A lone phenylalanine stands out among the mostly polar and charged residues at this site on a nuclear transport factor 2 family protein from Noviherbaspirillum. The binder is an antibody Fv. All structures and outcomes here come from computation, with nothing measured at the bench.

Target: MYGFELCRQYQDAINKGNLEQIMTLFAENASVSAPLTGRSTARKFHEWLFGTTKETITRLRCVFQSLDNNASLAMQLHYTWILNNGKTLEFDGVMIFEFSADRKTISKLTIIYDTEPIRTHVSQHALAAIR

Starting Fv: VH: EVKLHQSGAELVNPGASVKISCKAPGYTIANNYMEWVKQRPGHGLEWIGEINMKKGVTNYNEKFKDKATFTADTSSNTAYMQLSSLTSDDSAVYYCAKKRARYWGQGTTVTVSS VL: DIELTQSPSSMYASLGERVTITCKASQDISIKLNWFQQKPGKSPKTLIYHATNLGDGVPSRFSGSGSGQDYSLIISSLEFEDMGIYYCLQYHDNPLTFGGGTKLELK

Antibody residues are marked HC (heavy chain) or LC (light chain) and numbered sequentially along each chain. Unmarked residues belong to the target.

## Aromatics in H1 and L2

What do HC N32H/Y33W and LC N53F do for a starting Fv that has no reliable pose? Together they score far above it, making this design the current lead. HC H32 rests on G51, HC W33 packs against K54 and N84 and hydrogen-bonds to N84, and LC F53 covers I57 and R59. Broad rings plausibly suit the nonpolar stems of lysine and arginine.

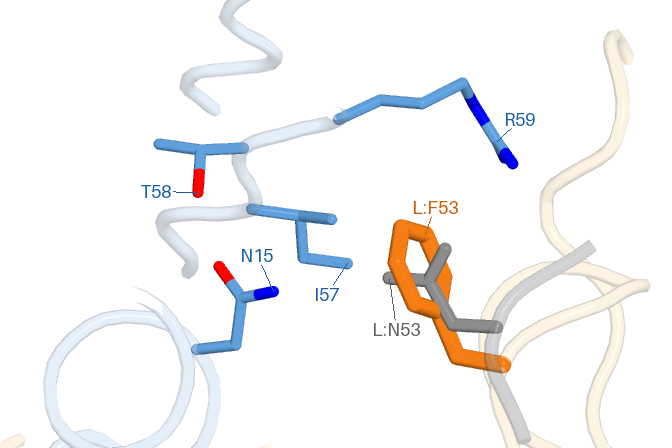
LC N53F beside N15, I57, T58 and R59, with the old side chain gray, the new one orange and the target blue. Only one of the repeated predictions is pictured each time, with dashes for its possible hydrogen bonds; the text follows the consensus of the predictions, so the two can differ.

## Rearranging charges

How does HC R102F fare with LC T52D? The arginine binds E55 and the N15 backbone, while the threonine hydrogen-bonds to R59. This design is a better predicted binder and becomes the current lead. HC F102 packs on K16, HC K99 takes over the N15 bond, and LC D52 forms a salt bridge with R59, a likely contributor.

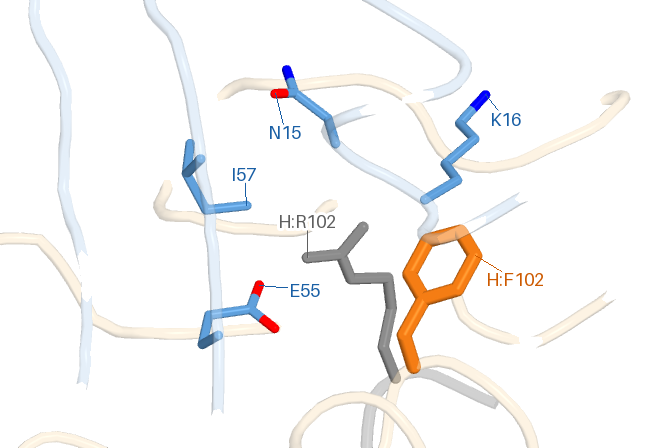
HC R102F with N15, K16, E55 and I57.

## Proline in H1

What about HC A30P/N31S with LC K32F? HC A30 touches L19 and F50 and shares a backbone hydrogen bond with G17, HC N31 grazes F50 and K54, and LC K32 hydrogen-bonds to T88. The combination is expected to hurt badly. LC F32 spreads over T80, I82 and T88, but both hydrogen bonds vanish, perhaps because proline and phenylalanine lack the donors.

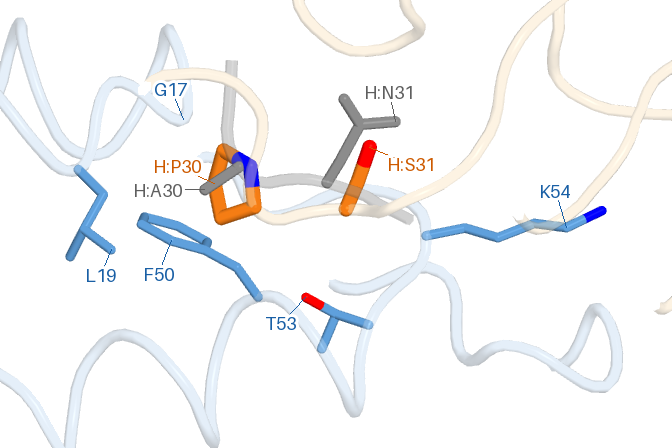
HC A30P/N31S with G17, L19, F50, T53 and K54.

## Two tyrosines

Can HC Y103T and LC Y91G replace rings that bond to the K16 backbone and pack on I82, respectively? The pair is predicted to be tolerated, without displacing the current lead. Neither new residue holds a contact, but the pose shifts and HC Y27 bonds to the G17 backbone, possibly compensating.

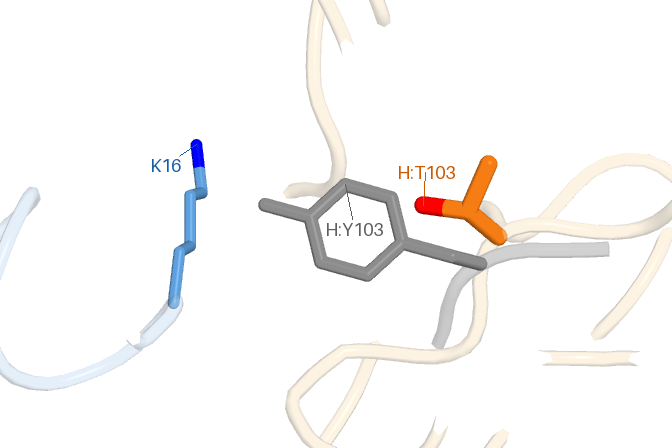
HC Y103T near K16.

## Around N84 and T88

What follows from HC W33N and LC K32H? The tryptophan lies on K54 and N84, and the lysine bonds to T88. This design scores far below the current lead and has no dependable pose. Losing the ring's surface or the lysine's reach could be responsible.

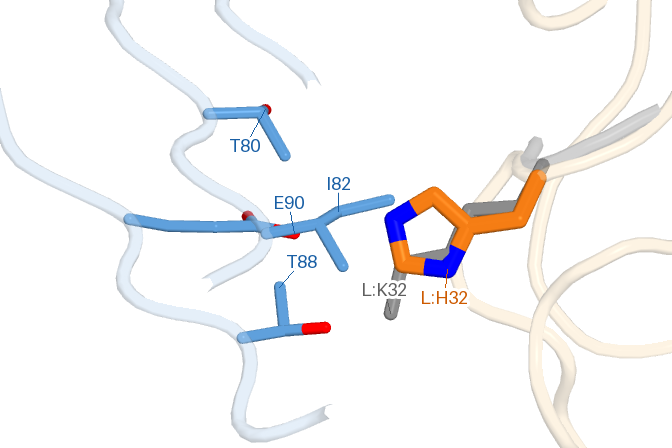
LC K32H with T80, I82, T88 and E90.

## Nonpolar replacements

How do HC Y27F/F102V and LC D52M compare? HC Y27 makes backbone bonds with L19 and E20, HC F102 touches K16, and LC D52 pairs with R59. The result is a much poorer predicted binder. HC F27 only brushes E20, HC V102 loses contact, and LC M52 meets R59 without a balancing charge, all plausible costs.

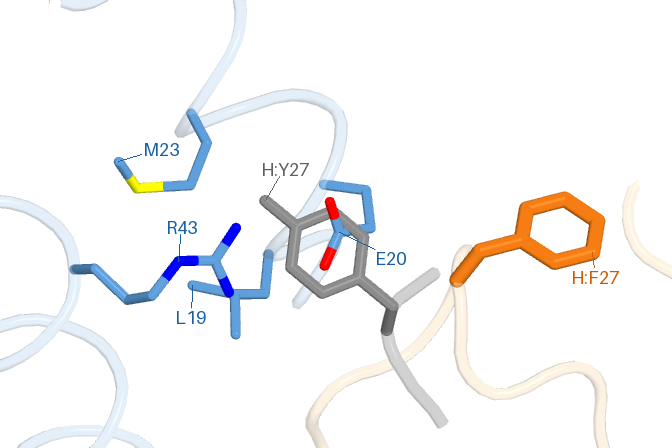
HC Y27F with L19, E20, M23 and R43.

## Larger rings around L2

Is there room for LC Y49W/F53W/L54Y? Framework residue LC Y49 lies across N15, K16 and I57, LC F53 sits on R59, and LC L54 skims K16. The swaps are predicted to be very damaging. LC W49 and LC Y54 miss K16, and LC W53 turns toward D12 and N15, suggesting that extra bulk disturbs the fit.

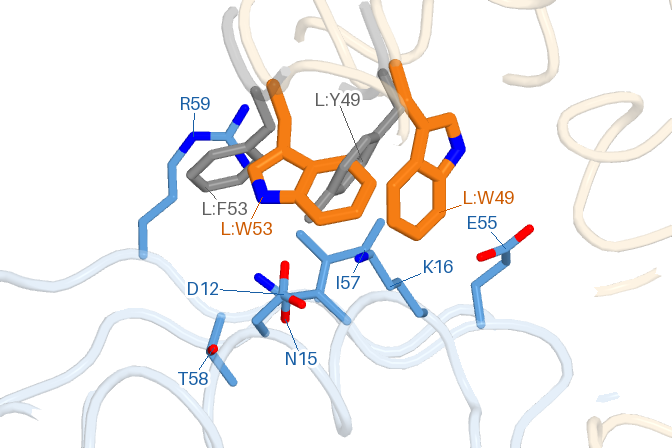
LC Y49W/F53W with D12, N15, K16, E55, I57, T58 and R59.

## Across the heavy chain

What happens with HC T28Y/N59Q/Y103Q? The old residues, in order, bond to E20, graze K54 and bond to the K16 backbone. The design falls far below the current lead. Both bonds disappear, and HC A30, HC K99 and HC R100 also lose contacts, so the cost may be widely spread.

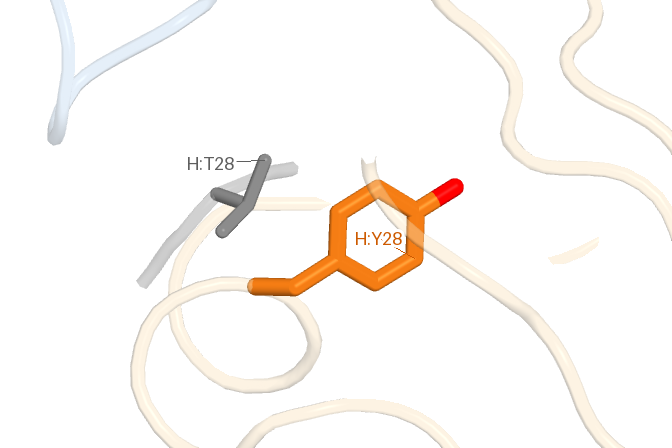
HC T28Y, with the old binder laid onto the new pose and no target residue close enough to draw.

## Leucine and histidine

Do HC Y103L and LC F53H suit spots where the old rings meet the K16 backbone and R59? They are expected to hurt considerably. HC L103 makes no lasting contact, while LC H53 keeps R59 and bonds to the T58 backbone. LC Y49 slips off K16 and I57, which may outweigh that gain.

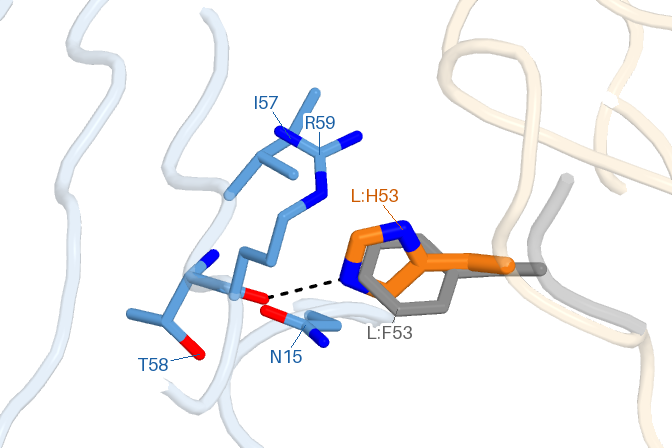
LC F53H with N15, I57, T58 and R59.

## Moving a ring to H2

Where does HC Y27L/N52F/Y103A land? HC Y27 holds L19 and E20, HC N52 brushes N84, and HC Y103 bonds to K16. It scores about level with the current lead, which stays. HC L27 and HC A103 lose contact, but in a shifted pose HC F52 meets G51 and HC H32 bonds to the G17 backbone, perhaps offsetting the losses.

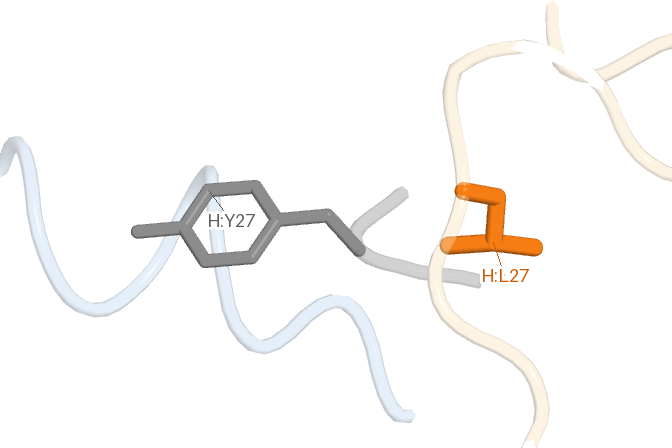
HC Y27L, with the old binder laid onto the new pose and no target residue in drawing range.

## Either end of L2

What comes of LC Y49H/L54I? The tyrosine spans N15, K16 and I57, whereas the leucine hardly reaches K16. This is a far poorer predicted binder, with no trustworthy pose. The tyrosine has more contact to lose, making it the likelier cause.

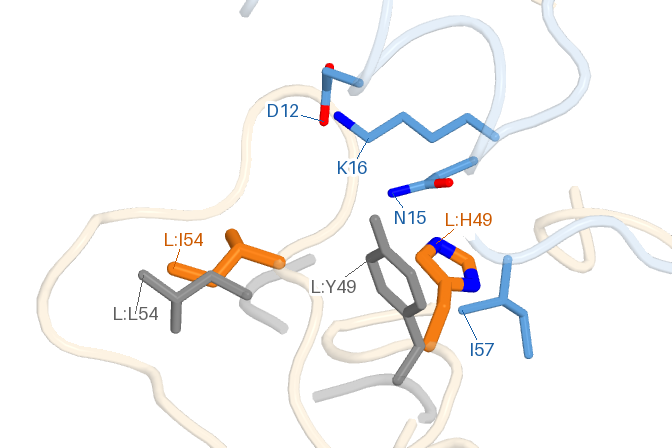
LC Y49H/L54I with D12, N15, K16 and I57.

## At the margins

Can HC M53P and LC L54F matter, when the methionine has no steady contact and the leucine just grazes K16? The pair is predicted to be advantageous and becomes the current lead. HC P53 stays off the target, while the LC F54 backbone bonds to K16. The pose shifts, with HC H32 replacing HC A30 on G17 and F50, so the benefit may be indirect.

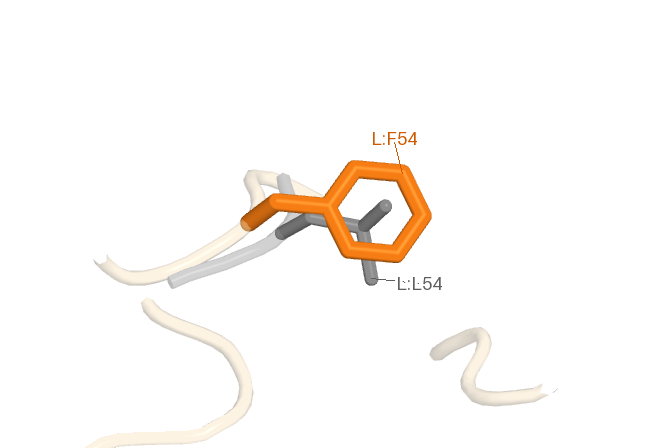
LC L54F, with no target residue near enough to show.

## Charges in three loops

How does the site take HC E50Y/R100S with LC F53R? HC E50 pairs with K54, and LC F53 covers I57 and R59. HC R100 packs on K16 and F50 and hydrogen-bonds to F50, T53 and T56. The design scores far lower. In a shifted pose, HC Y50 touches K54 without a salt bridge, HC S100 bonds to K54 and E55 instead, and LC R53 sits near R59, probably repelling it.

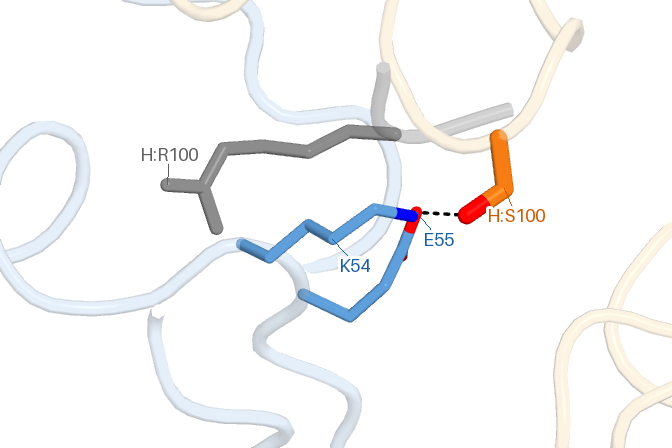
HC R100S with K54 and E55, the old binder laid onto the new pose.

## Three aromatic positions

What is the effect of HC Y103F with LC Y49S/F53W? Both tyrosines touch K16, LC Y49 also meets N15 and I57, and LC F53 covers I57 and R59. The swaps are predicted to do heavy damage. HC F103 keeps K16, but LC S49 loses contact and LC W53 moves to R8, Q11 and D12. Uncovering I57 is a likely cost.

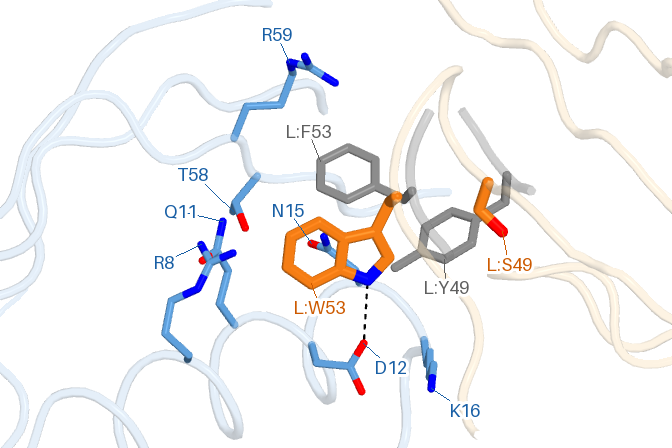
LC Y49S/F53W with R8, Q11, D12, N15, K16, T58 and R59.

## Phenylalanine and aspartate

How about HC W33F with LC G55D? The tryptophan engages K54 and N84, and the glycine barely reaches K16. The design scores far below the current lead, and its pose is uncertain. Phenylalanine cannot bond to N84, and aspartate may strain a loop shaped around glycine.

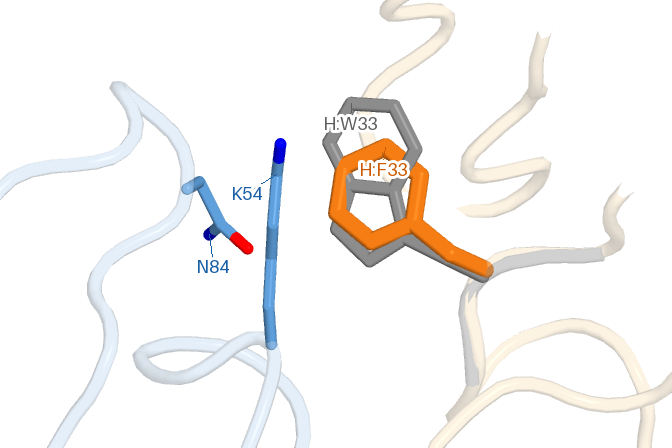
HC W33F with K54 and N84.

## Both sides of K16

What do HC R100D and LC Y49T bring? Both old residues pack on K16, with the arginine also bonding to F50, T53 and T56. They are expected to hurt severely, and no clear pose emerges. The short replacements probably cannot span those contacts.

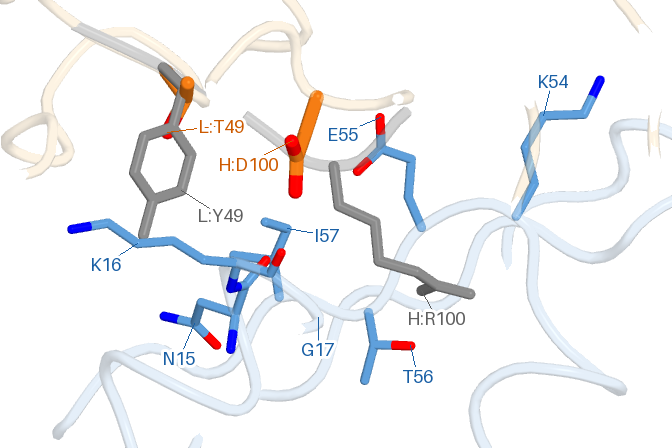
HC R100D and LC Y49T laid onto the earlier design's pose, with N15, K16, G17, K54, E55, T56 and I57.

## Around K54

And HC W33F/K99R? Both old residues pack on K54, with the tryptophan bonding to N84 and the lysine pairing with E55. The score is essentially unchanged, so the current lead stands. HC F33 keeps the packing without the hydrogen bond, and HC R99 keeps the salt bridge despite nearby K54. Phenylalanine can evidently serve here, which casts suspicion on LC G55D in the earlier pairing.

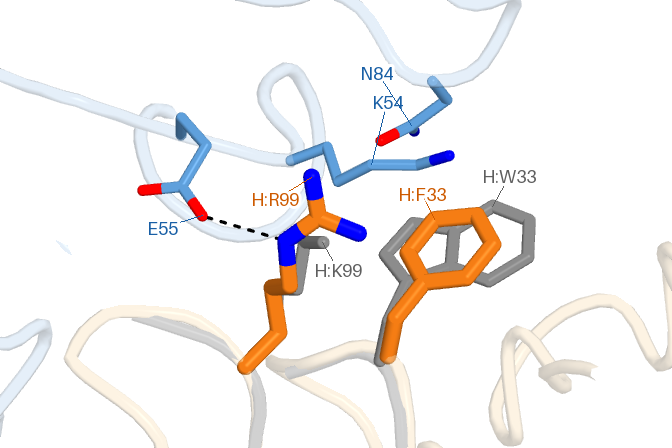
HC W33F/K99R with K54, E55 and N84.

## What the target wants

The best design carries HC N32H/Y33W/M53P/R102F and LC T52D/N53F/L54F. It scores far above the start and has a confidently modelled interface.

Final Fv: VH: EVKLHQSGAELVNPGASVKISCKAPGYTIANHWMEWVKQRPGHGLEWIGEINPKKGVTNYNEKFKDKATFTADTSSNTAYMQLSSLTSDDSAVYYCAKKRAFYWGQGTTVTVSS VL: DIELTQSPSSMYASLGERVTITCKASQDISIKLNWFQQKPGKSPKTLIYHADFFGDGVPSRFSGSGSGQDYSLIISSLEFEDMGIYYCLQYHDNPLTFGGGTKLELK

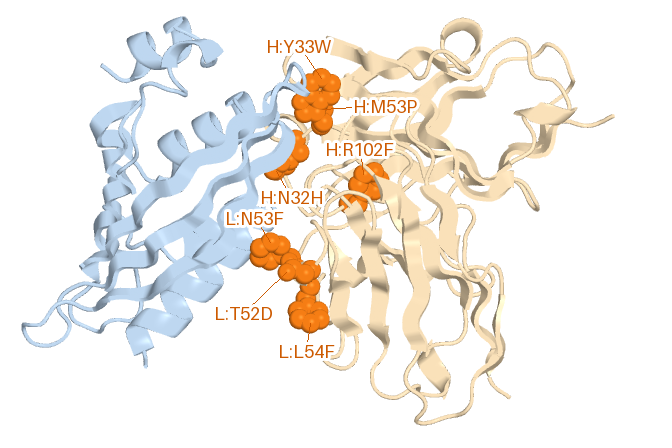
The final complex, target pale blue and binder pale orange, with side chains that differ from the start as orange spheres.

The predictions favor rings over the target's exposed surfaces: HC H32 on G17 and F50, a large aromatic at HC 33 on K54 and N84, LC Y49 across N15, K16 and I57, and LC F53 on I57 and R59. They also favor matched charges, with HC E50 facing K54, a basic residue at HC 99 facing E55, LC D52 facing R59 and LC D56 facing K16. Long donors complete the fit, HC R100 reaching F50, T53 and T56, and LC K32 reaching T88.

Because swaps come in groups, individual credit remains an inference. Still, the predictions argue against replacing LC Y49 or LC F53, even with larger rings, against shortening HC R100, and against putting positive charge beside R59.